# A minibinder against a Cellulomonas YdcF family protein

The target was a YdcF family protein from Cellulomonas, possibly a single domain of it. Its site centred on a helical stretch near the C-terminus and the neighbouring loops, against which an 84-residue minibinder laid four strands.

Target sequence: MTTTLVVALAGVPTLVAPPQDPPGVADAVVVLGPPQPWRVAWARELVEQGRAGAVLVSVDDDDRVPLCEDPGSLDVTCARPDPFTTRGEARWVRDEMAAHGWDTVTVVTATPNLLRARLLIGRCVPEGVQVVARRERLGLDRWAARYAWQLGGWAKALWSQGC

Starting binder sequence: SFFDNIKILGKITIKDGDDVKIKLFILKKDGEEVFVSIAEVKDGDKVKLYVFIFTEENFGEEKFVYSDEEHEEFIEEVKEKLLN

This is the structural model for those sequences.
């Protein structure tokens, strides 16, 4: 089976309903970009439930994230990954875990990105990572855009291996 | 222009439906691999084009919409150079 056919077939389950367990307890929760309000709210919810002690938020230069600007008493780190890719986010998570002595993290993202995020983060952090996702309500055009985004990202991930 | 000094290494049609077409391009630009994925969505009489460009230093994100006046010239160039 060619790489093209495998990528296309794998894309459908990742966009609709990949299986996942509920979030466990971790040292930190990581919000993969884009830092949409619902993702940031989910991370705060996990901290409030005692399921994480700290928050990492992946941001671009022009992202306005209220939690980053006013974290209150929460332990929040917001940074732009280098490179600005899911691979760069994976390296960032590895580096933050080492710097803080964290053994476990929960990573939050959207359903279309679940499996690719698991792959890419696993290349840098082989143990102690749980990636969880929620579905976004999308019209046809936005759904098609997410599909194309994931296909291109998967092609890059398969072309350039390793952390 | 983005299309200066590019070479098309591969073109893959992932979906070719009546309402949605999805293609993946593997390019070489200035000696580096670049991946471009394009979703073409028919919405009534309009056709929306979503173009994602993946480089080593840039995360692919929704950058361009066909019906977006800001990107109309770039989208026409994409159609001419890649979708022709």
């Amino acid at each position: 089976m060619t790489t093209t056919l495998v990528v296309a077939l794998a894309g459908v389950p990742t966009l609709v309903a990949p299986p996942q367990d509920p979030p466990g307890v971790a040292d930190a929760v990581v919000v993969l970009g884009p830092p949409q309000p619902w993702r940031v709210a989910w991370a705060r919810e996990l901290v409030e439930q005692g399921r994480a002690g700290a928050v990492l938020v992946s941001v671009d230069d022009d992202d306005r994230v209220p939690l980053c600007e006013d974290p209150g008493s929460l332990d929040v780190t917001c940074a732009r990954p280098d490179p600005f890719t899911t691979r760069g986010e994976a390296r960032w998570v590895r580096d933050e875990m080492a710097a803080h002595g964290w053994d476990t993290v929960t990573v939050v993202t959207a359903t279309p990105n679940l499996l690719r995020a698991r792959l890419l983060i696993g290349r840098c952090v082989p143990e102690g990572v749980q990636v969880v996702a929620r579905r976004e309500r999308l019209g046809l055009d936005r759904w098609a855009a997410r599909y194309a985004w994931q296909l291109g990202g998967w092609a890059k991930a398969l072309w350039s291996q390793g952390c | 222009s983005f299309f200066d000094n590019i070479k098309i290494l591969g073109k893959i049609t992932i979906k070719d439906g009546d309402d949605v077409k999805i293609k993946l391009f593997i390019l070489k630009k200035d000696g580096e691999e670049v991946f471009v994925s394009i979703a073409e969505v028919k919405d009534g009489d309009k056709v929306k084009l979503y173009v994602f460009i993946f480089t080593e230093e840039n995360f692919g994100e929704e950058k361009f919409v066909y019906s977006d006046e800001e990107h109309e010239e770039f989208i026409e160039e994409v159609k001419e150079k890649l979708l022709n």

Structures and outcomes alike came from computational assessment of the interface, not from experiment. Each design was made from, and compared with, the best binder up to that point, called the parent. All mutations were in the binder.

## Strands 3 and 4 along the target helix

Val41Leu lengthened a strand 3 side chain that rested on target Asp141. With leucine there, predicted affinity held about steady, and the parent was kept. Leu41 reached target Ala144 as well as Asp141, but the backbone of binder Gly60 lost its hydrogen bond to target Trp149. The gain and loss may have cancelled.

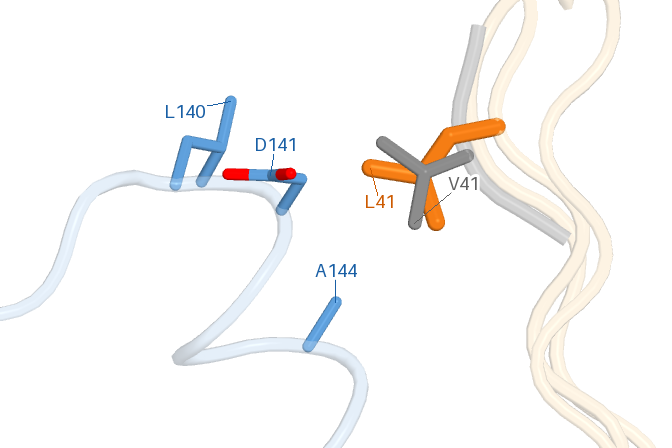
Val41Leu, with the old side chain in gray, the new one in orange, and target Leu140, Asp141 and Ala144 in blue. Dashes in these pictures mark polar contacts in a single prediction; the text goes by what most predictions agree on, which may be fewer bonds.

Phe35Met replaced a strand 3 ring that lay against target Ala155, Lys156 and Trp159. Placed in the parent, it shifted predicted binding sharply for the worse, and the complex could not be modelled reliably. A flexible methionine probably could not supply the broad, flat surface that this patch favored.

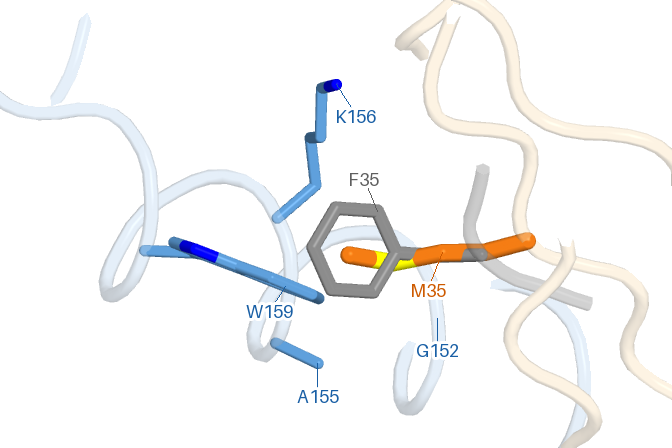
Phe35Met beside target Gly152, Ala155, Lys156 and Trp159.

Phe52Ile, on strand 4, removed a ring that covered target Ala145, Ala148 and Trp149. This design was predicted to bind about as well as the parent, which stayed in place. Ile52 kept only the Trp149 contact, while binder Phe59 gained one with target Glu89. Hydrophobic contact with the tryptophan may have been enough here, even without a ring.

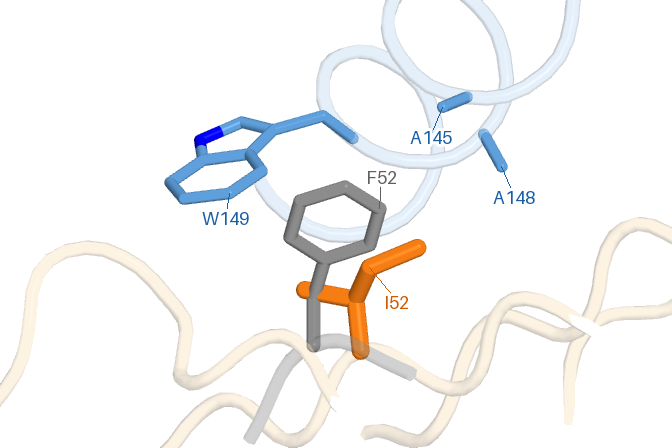
Phe52Ile beside target Ala145, Ala148 and Trp149.

Phe35Met and Phe52Ile were then combined with Phe54Gln, which replaced a strand 4 ring lying over target Trp149, Gly152 and Gly153. Against the target, the triple variant performed far worse than the parent in the prediction, and no dependable binding mode emerged. Phe35Met had been similarly damaging alone, so the cost of Gln54 could not be separated out.

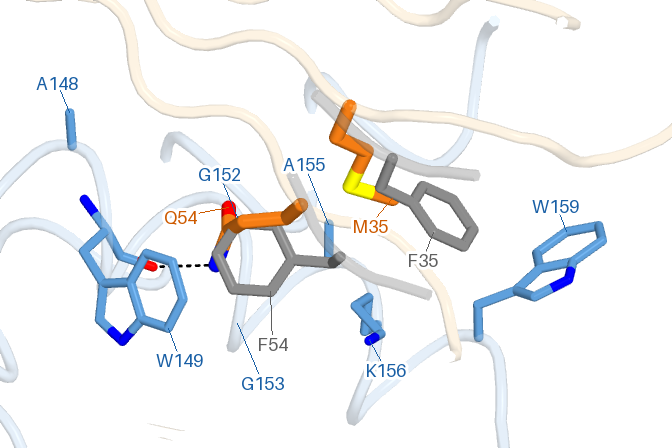
Phe54Gln and Phe35Met along target Trp149, Gly152, Gly153, Lys156 and Trp159.

Tyr50Lys, Phe52Met and Glu56Lys altered strand 4 and the following loop. Binder Tyr50 had hydrogen-bonded to target Asp141 and leaned on Ala145, binder Phe52 had covered the adjoining patch, and binder Glu56 had only grazed target Pro83, Thr85 and Lys156. This binder was predicted to engage the target far less tightly than the parent, and its placement was uncertain. Losing neighbouring rings may have stripped too much packing from the sheet, though no single mutation could be blamed.

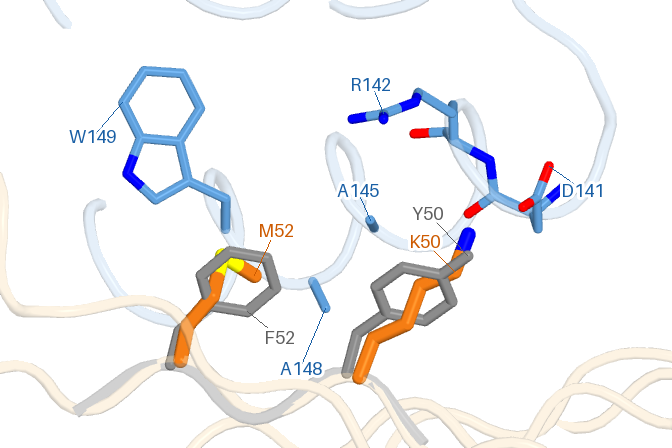
Tyr50Lys and Phe52Met, laid onto the parent's pose, near target Asp141, Arg142, Ala145, Ala148 and Trp149.

Phe54Asn put a short amide in place of the ring over target Trp149, Gly152 and Gly153. With this mutation, computed affinity fell. Asn54 touched only Gly152, and binder Glu62 lost its salt bridge to target Arg142. Glycines leave a helix surface open, and a large ring probably filled that space better than a small polar group.

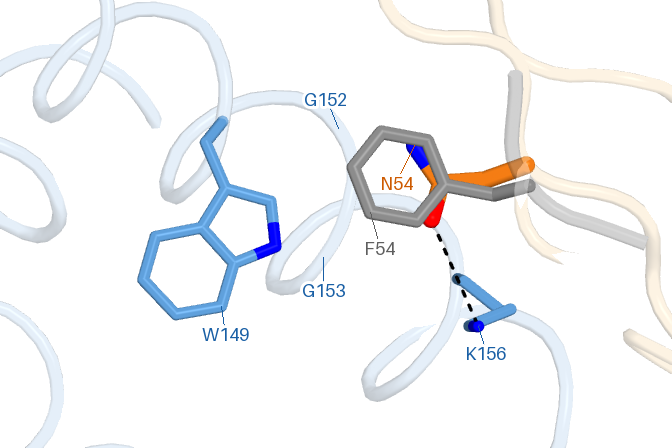
Phe54Asn beside target Trp149, Gly152, Gly153 and Lys156.

Ala39Gln and Lys48Gln changed a strand 3 methyl group facing target Ala144 and a strand 4 lysine paired with target Asp141. Together they shifted predicted binding very unfavorably, leaving no trustworthy model of the complex. Crowding at position 39, loss of the salt bridge, or both could have been responsible.

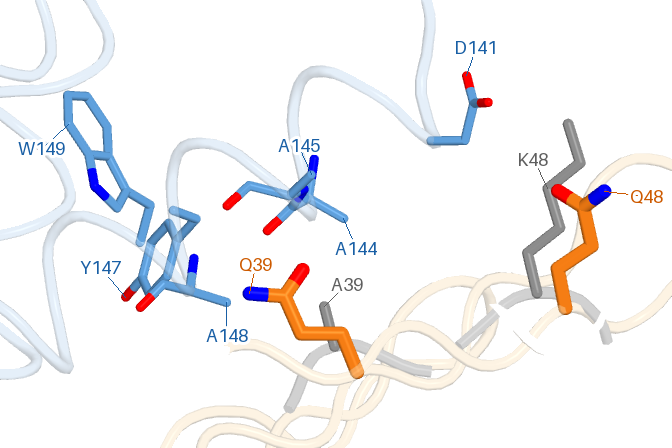
Ala39Gln and Lys48Gln, laid onto the parent's pose, near target Asp141, Ala144 and Ala145.

## Strand 1

Asp16Phe replaced a strand 1 residue that had no consistent contact with the target. This design was predicted to bind far better than the parent and became the new parent. Phe16 settled against target Ala8 and Tyr147, probably burying a nonpolar patch for which a carboxylate was poorly suited. Binder Ile22 also gained contact with target Ala144, and binder Leu24 with target Leu151, while binder Glu62 traded its salt bridge with target Arg142 for contact with Pro34.

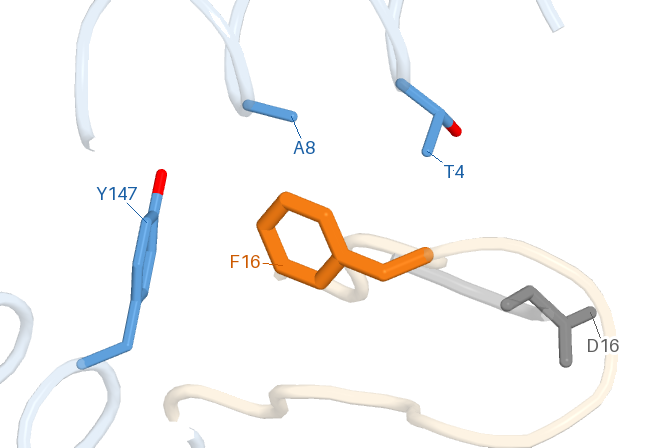
Asp16Phe beside target Thr4, Ala8 and Tyr147, with the old binder laid onto the new pose.

## The loop after strand 4 and the adjoining sheet

Lys63Ser shortened a loop residue that lay against target Phe84. In the prediction, this variant performed worse than the parent, which now carried Phe16. Ser63 found no lasting partner, the binder shifted, and its Glu62 lost contact with target Pro34 and a salt bridge to Arg39. The long lysine side chain may have helped to seat the loop.

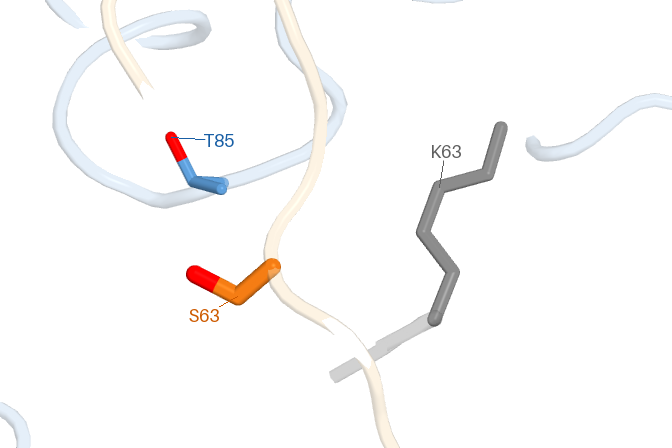
Lys63Ser near target Thr85, with the old binder laid onto the new pose.

Ile22Met, Phe52Met and Phe59Lys came together. On strand 2, binder Ile22 had touched target Ala144, Tyr147 and Ala148, while binder Phe52 covered target Ala145, Ala148 and Trp149. In this parent, binder Phe59 lay against target Leu120, Lys156 and Ala157. The resulting binder was modelled as engaging less tightly than the parent. In a shifted pose, Met22 added target Trp143, Met52 lost target Ala145, Lys59 touched only target Thr85, and binder Phe16 moved from target Tyr147 to Trp143. A lysine may have been unwelcome near target Lys156, but its effect was not isolated.

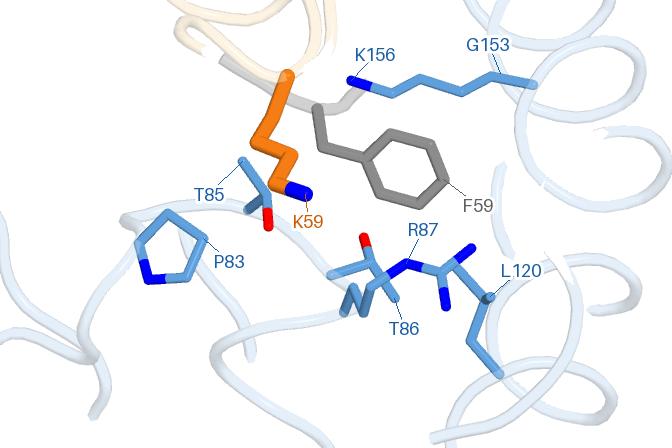
Phe59Lys among target Thr85, Thr86, Arg87, Leu120 and Lys156.

Val20Glu, Phe59Asn and Glu61Asp changed, respectively, a strand 2 contact with target Leu140, the same loop ring, and a loop contact with target Thr85. With all three in place, expected affinity dropped. The binder moved: Glu20 paired with target Arg142, Asn59 met target Phe84, and Asp61 paired with target Arg39. Binder Val41 and Tyr50 both lost their packing against target Asp141. The new salt bridges apparently did not repay the displaced packing.

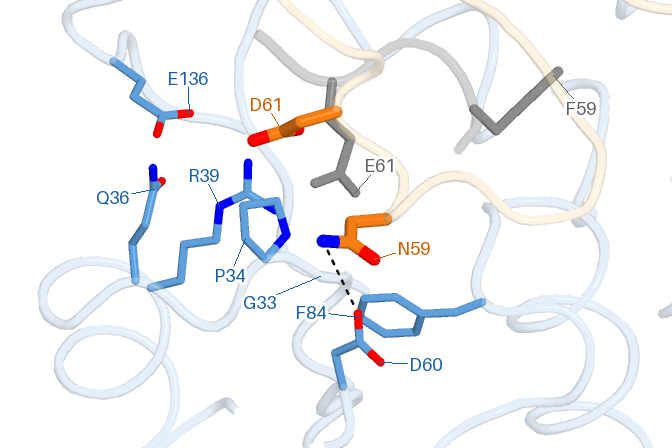
Phe59Asn and Glu61Asp near target Pro34, Arg39 and Phe84, with the old binder laid onto the new pose.

Lys48His and Phe52Lys altered strand 4 at its salt bridge to target Asp141 and its ring over target Ala145, Ala148 and Trp149. Introduced into the parent, the pair greatly weakened predicted binding. His48 held no stable contact, Lys52 touched only Trp149, and the pose changed. A mostly neutral histidine would be a poor partner for aspartate, and a charge over the nonpolar patch was probably costly, though their shares were unknown.

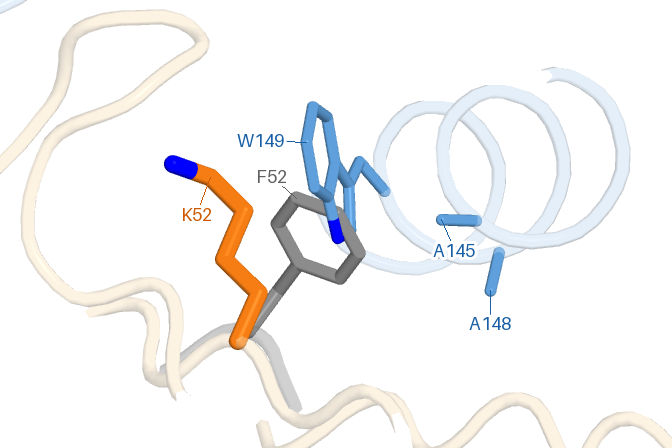
Phe52Lys beside target Ala145, Ala148 and Trp149.

Phe35Tyr added a hydroxyl to the ring against target Ala155, Lys156 and Trp159. Versus the parent, it was predicted to bind worse. Tyr35 kept the same partners, so the local contacts did not explain the result. The hydroxyl may have been awkward to bury, and farther away binder Glu62 lost its contacts with target Pro34, Arg39 and Trp149.

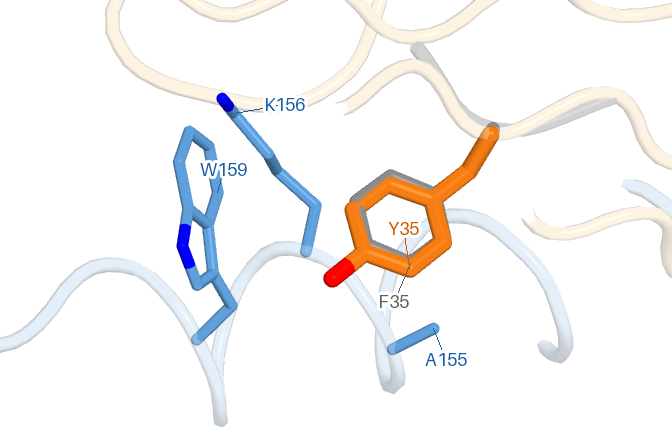
Phe35Tyr beside target Ala155, Lys156 and Trp159.

Glu33Ile and Phe59Asp replaced a strand 3 glutamate resting on target Trp159 and the loop ring against target Leu120, Lys156 and Ala157. This variant outperformed the parent in predicted binding, and both mutations were carried forward. Ile33 gave Trp159 a nonpolar partner. Asp59 formed salt bridges with target Arg116 and Lys156 and hydrogen-bonded to the side chain and backbone of target Thr86, while its own backbone bonded to target Trp149. An acid plausibly suited this basic, polar region, although either mutation could have supplied the gain. Binder Glu62 lost the same contacts as in the previous design, suggesting that they were dispensable.

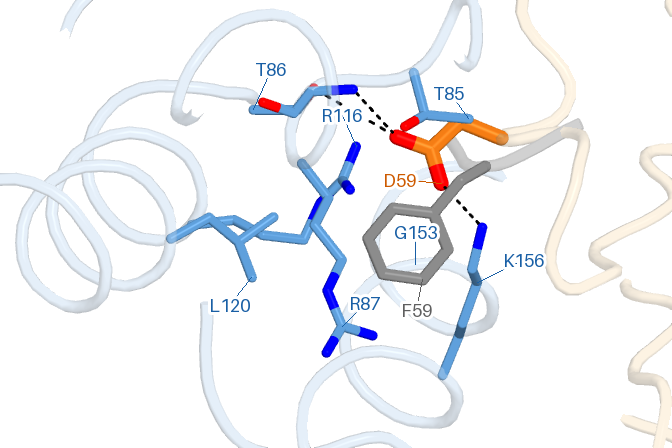
Phe59Asp among target Thr85, Thr86, Arg87, Arg116 and Lys156.

Val20Leu, Tyr50Phe and Glu61Lys changed the valine on target Leu140, the tyrosine hydrogen-bonded to target Asp141, and a glutamate that now lay against target Trp149. The binder bearing them was predicted to engage the target more tightly than the parent, and all three were kept. Leu20 met target Ala144, and Phe50 covered target Asp141, Arg142 and Ala145 without the hydrogen bond. Lys61 lay along target Phe84 and Thr85 and paired with Glu89, while binder Asp59 lost its bridge to target Lys156. The new charge pair and altered nonpolar packing may both have contributed.

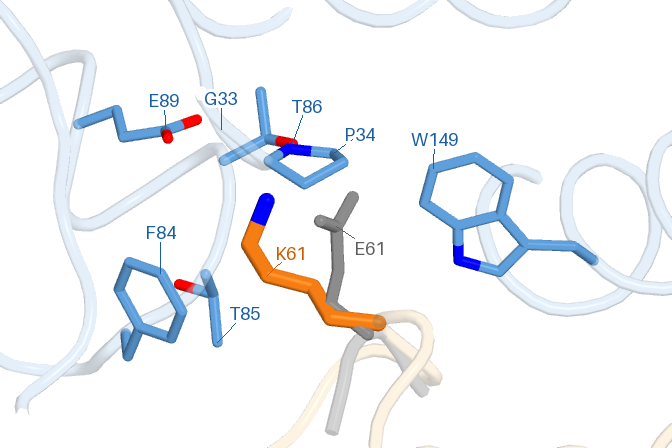
Glu61Lys near target Phe84, Thr85, Glu89 and Trp149.

## The whole interface

The best design carried Asp16Phe, Val20Leu, Glu33Ile, Tyr50Phe, Phe59Asp and Glu61Lys. It was predicted to bind far better than the starting binder, and its interface was modelled with confidence.

Final binder sequence: SFFDNIKILGKITIKFGDDLKIKLFILKKDGEIVFVSIAEVKDGDKVKLFVFIFTEENDGKEKFVYSDEEHEEFIEEVKEKLLN

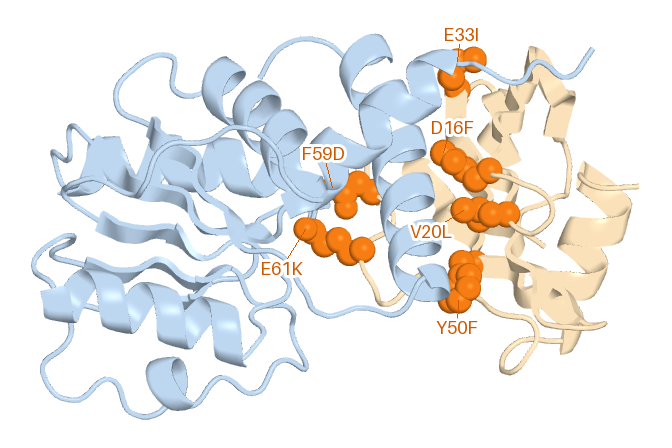
The final complex, with the target in pale blue, the binder in pale orange, and side chains that differ from the start as orange spheres.

The predictions favored a largely nonpolar sheet against the target helix. The clearest evidence was for phenylalanine at binder position 16, which ended up against target Leu9 and Tyr147, at 35, beside target Trp159, and at 54, over target Gly152 and Gly153. Position 52 accepted phenylalanine or isoleucine, and 41 accepted valine or leucine. Combined mutations gave less direct support for hydrophobic residues at 20, 33 and 50 and a small one at 39.

Around that core, the favored design matched charges: binder Lys48 with target Asp141, binder Asp59 with target Arg116, binder Lys61 with target Glu89, and binder Lys63 with target Asp60. Of these positions, only 63 was varied alone. The predictions argued against methionine or tyrosine at 35, asparagine at 54 and serine at 63, and, less directly, against charged side chains at 20, 50 or 52.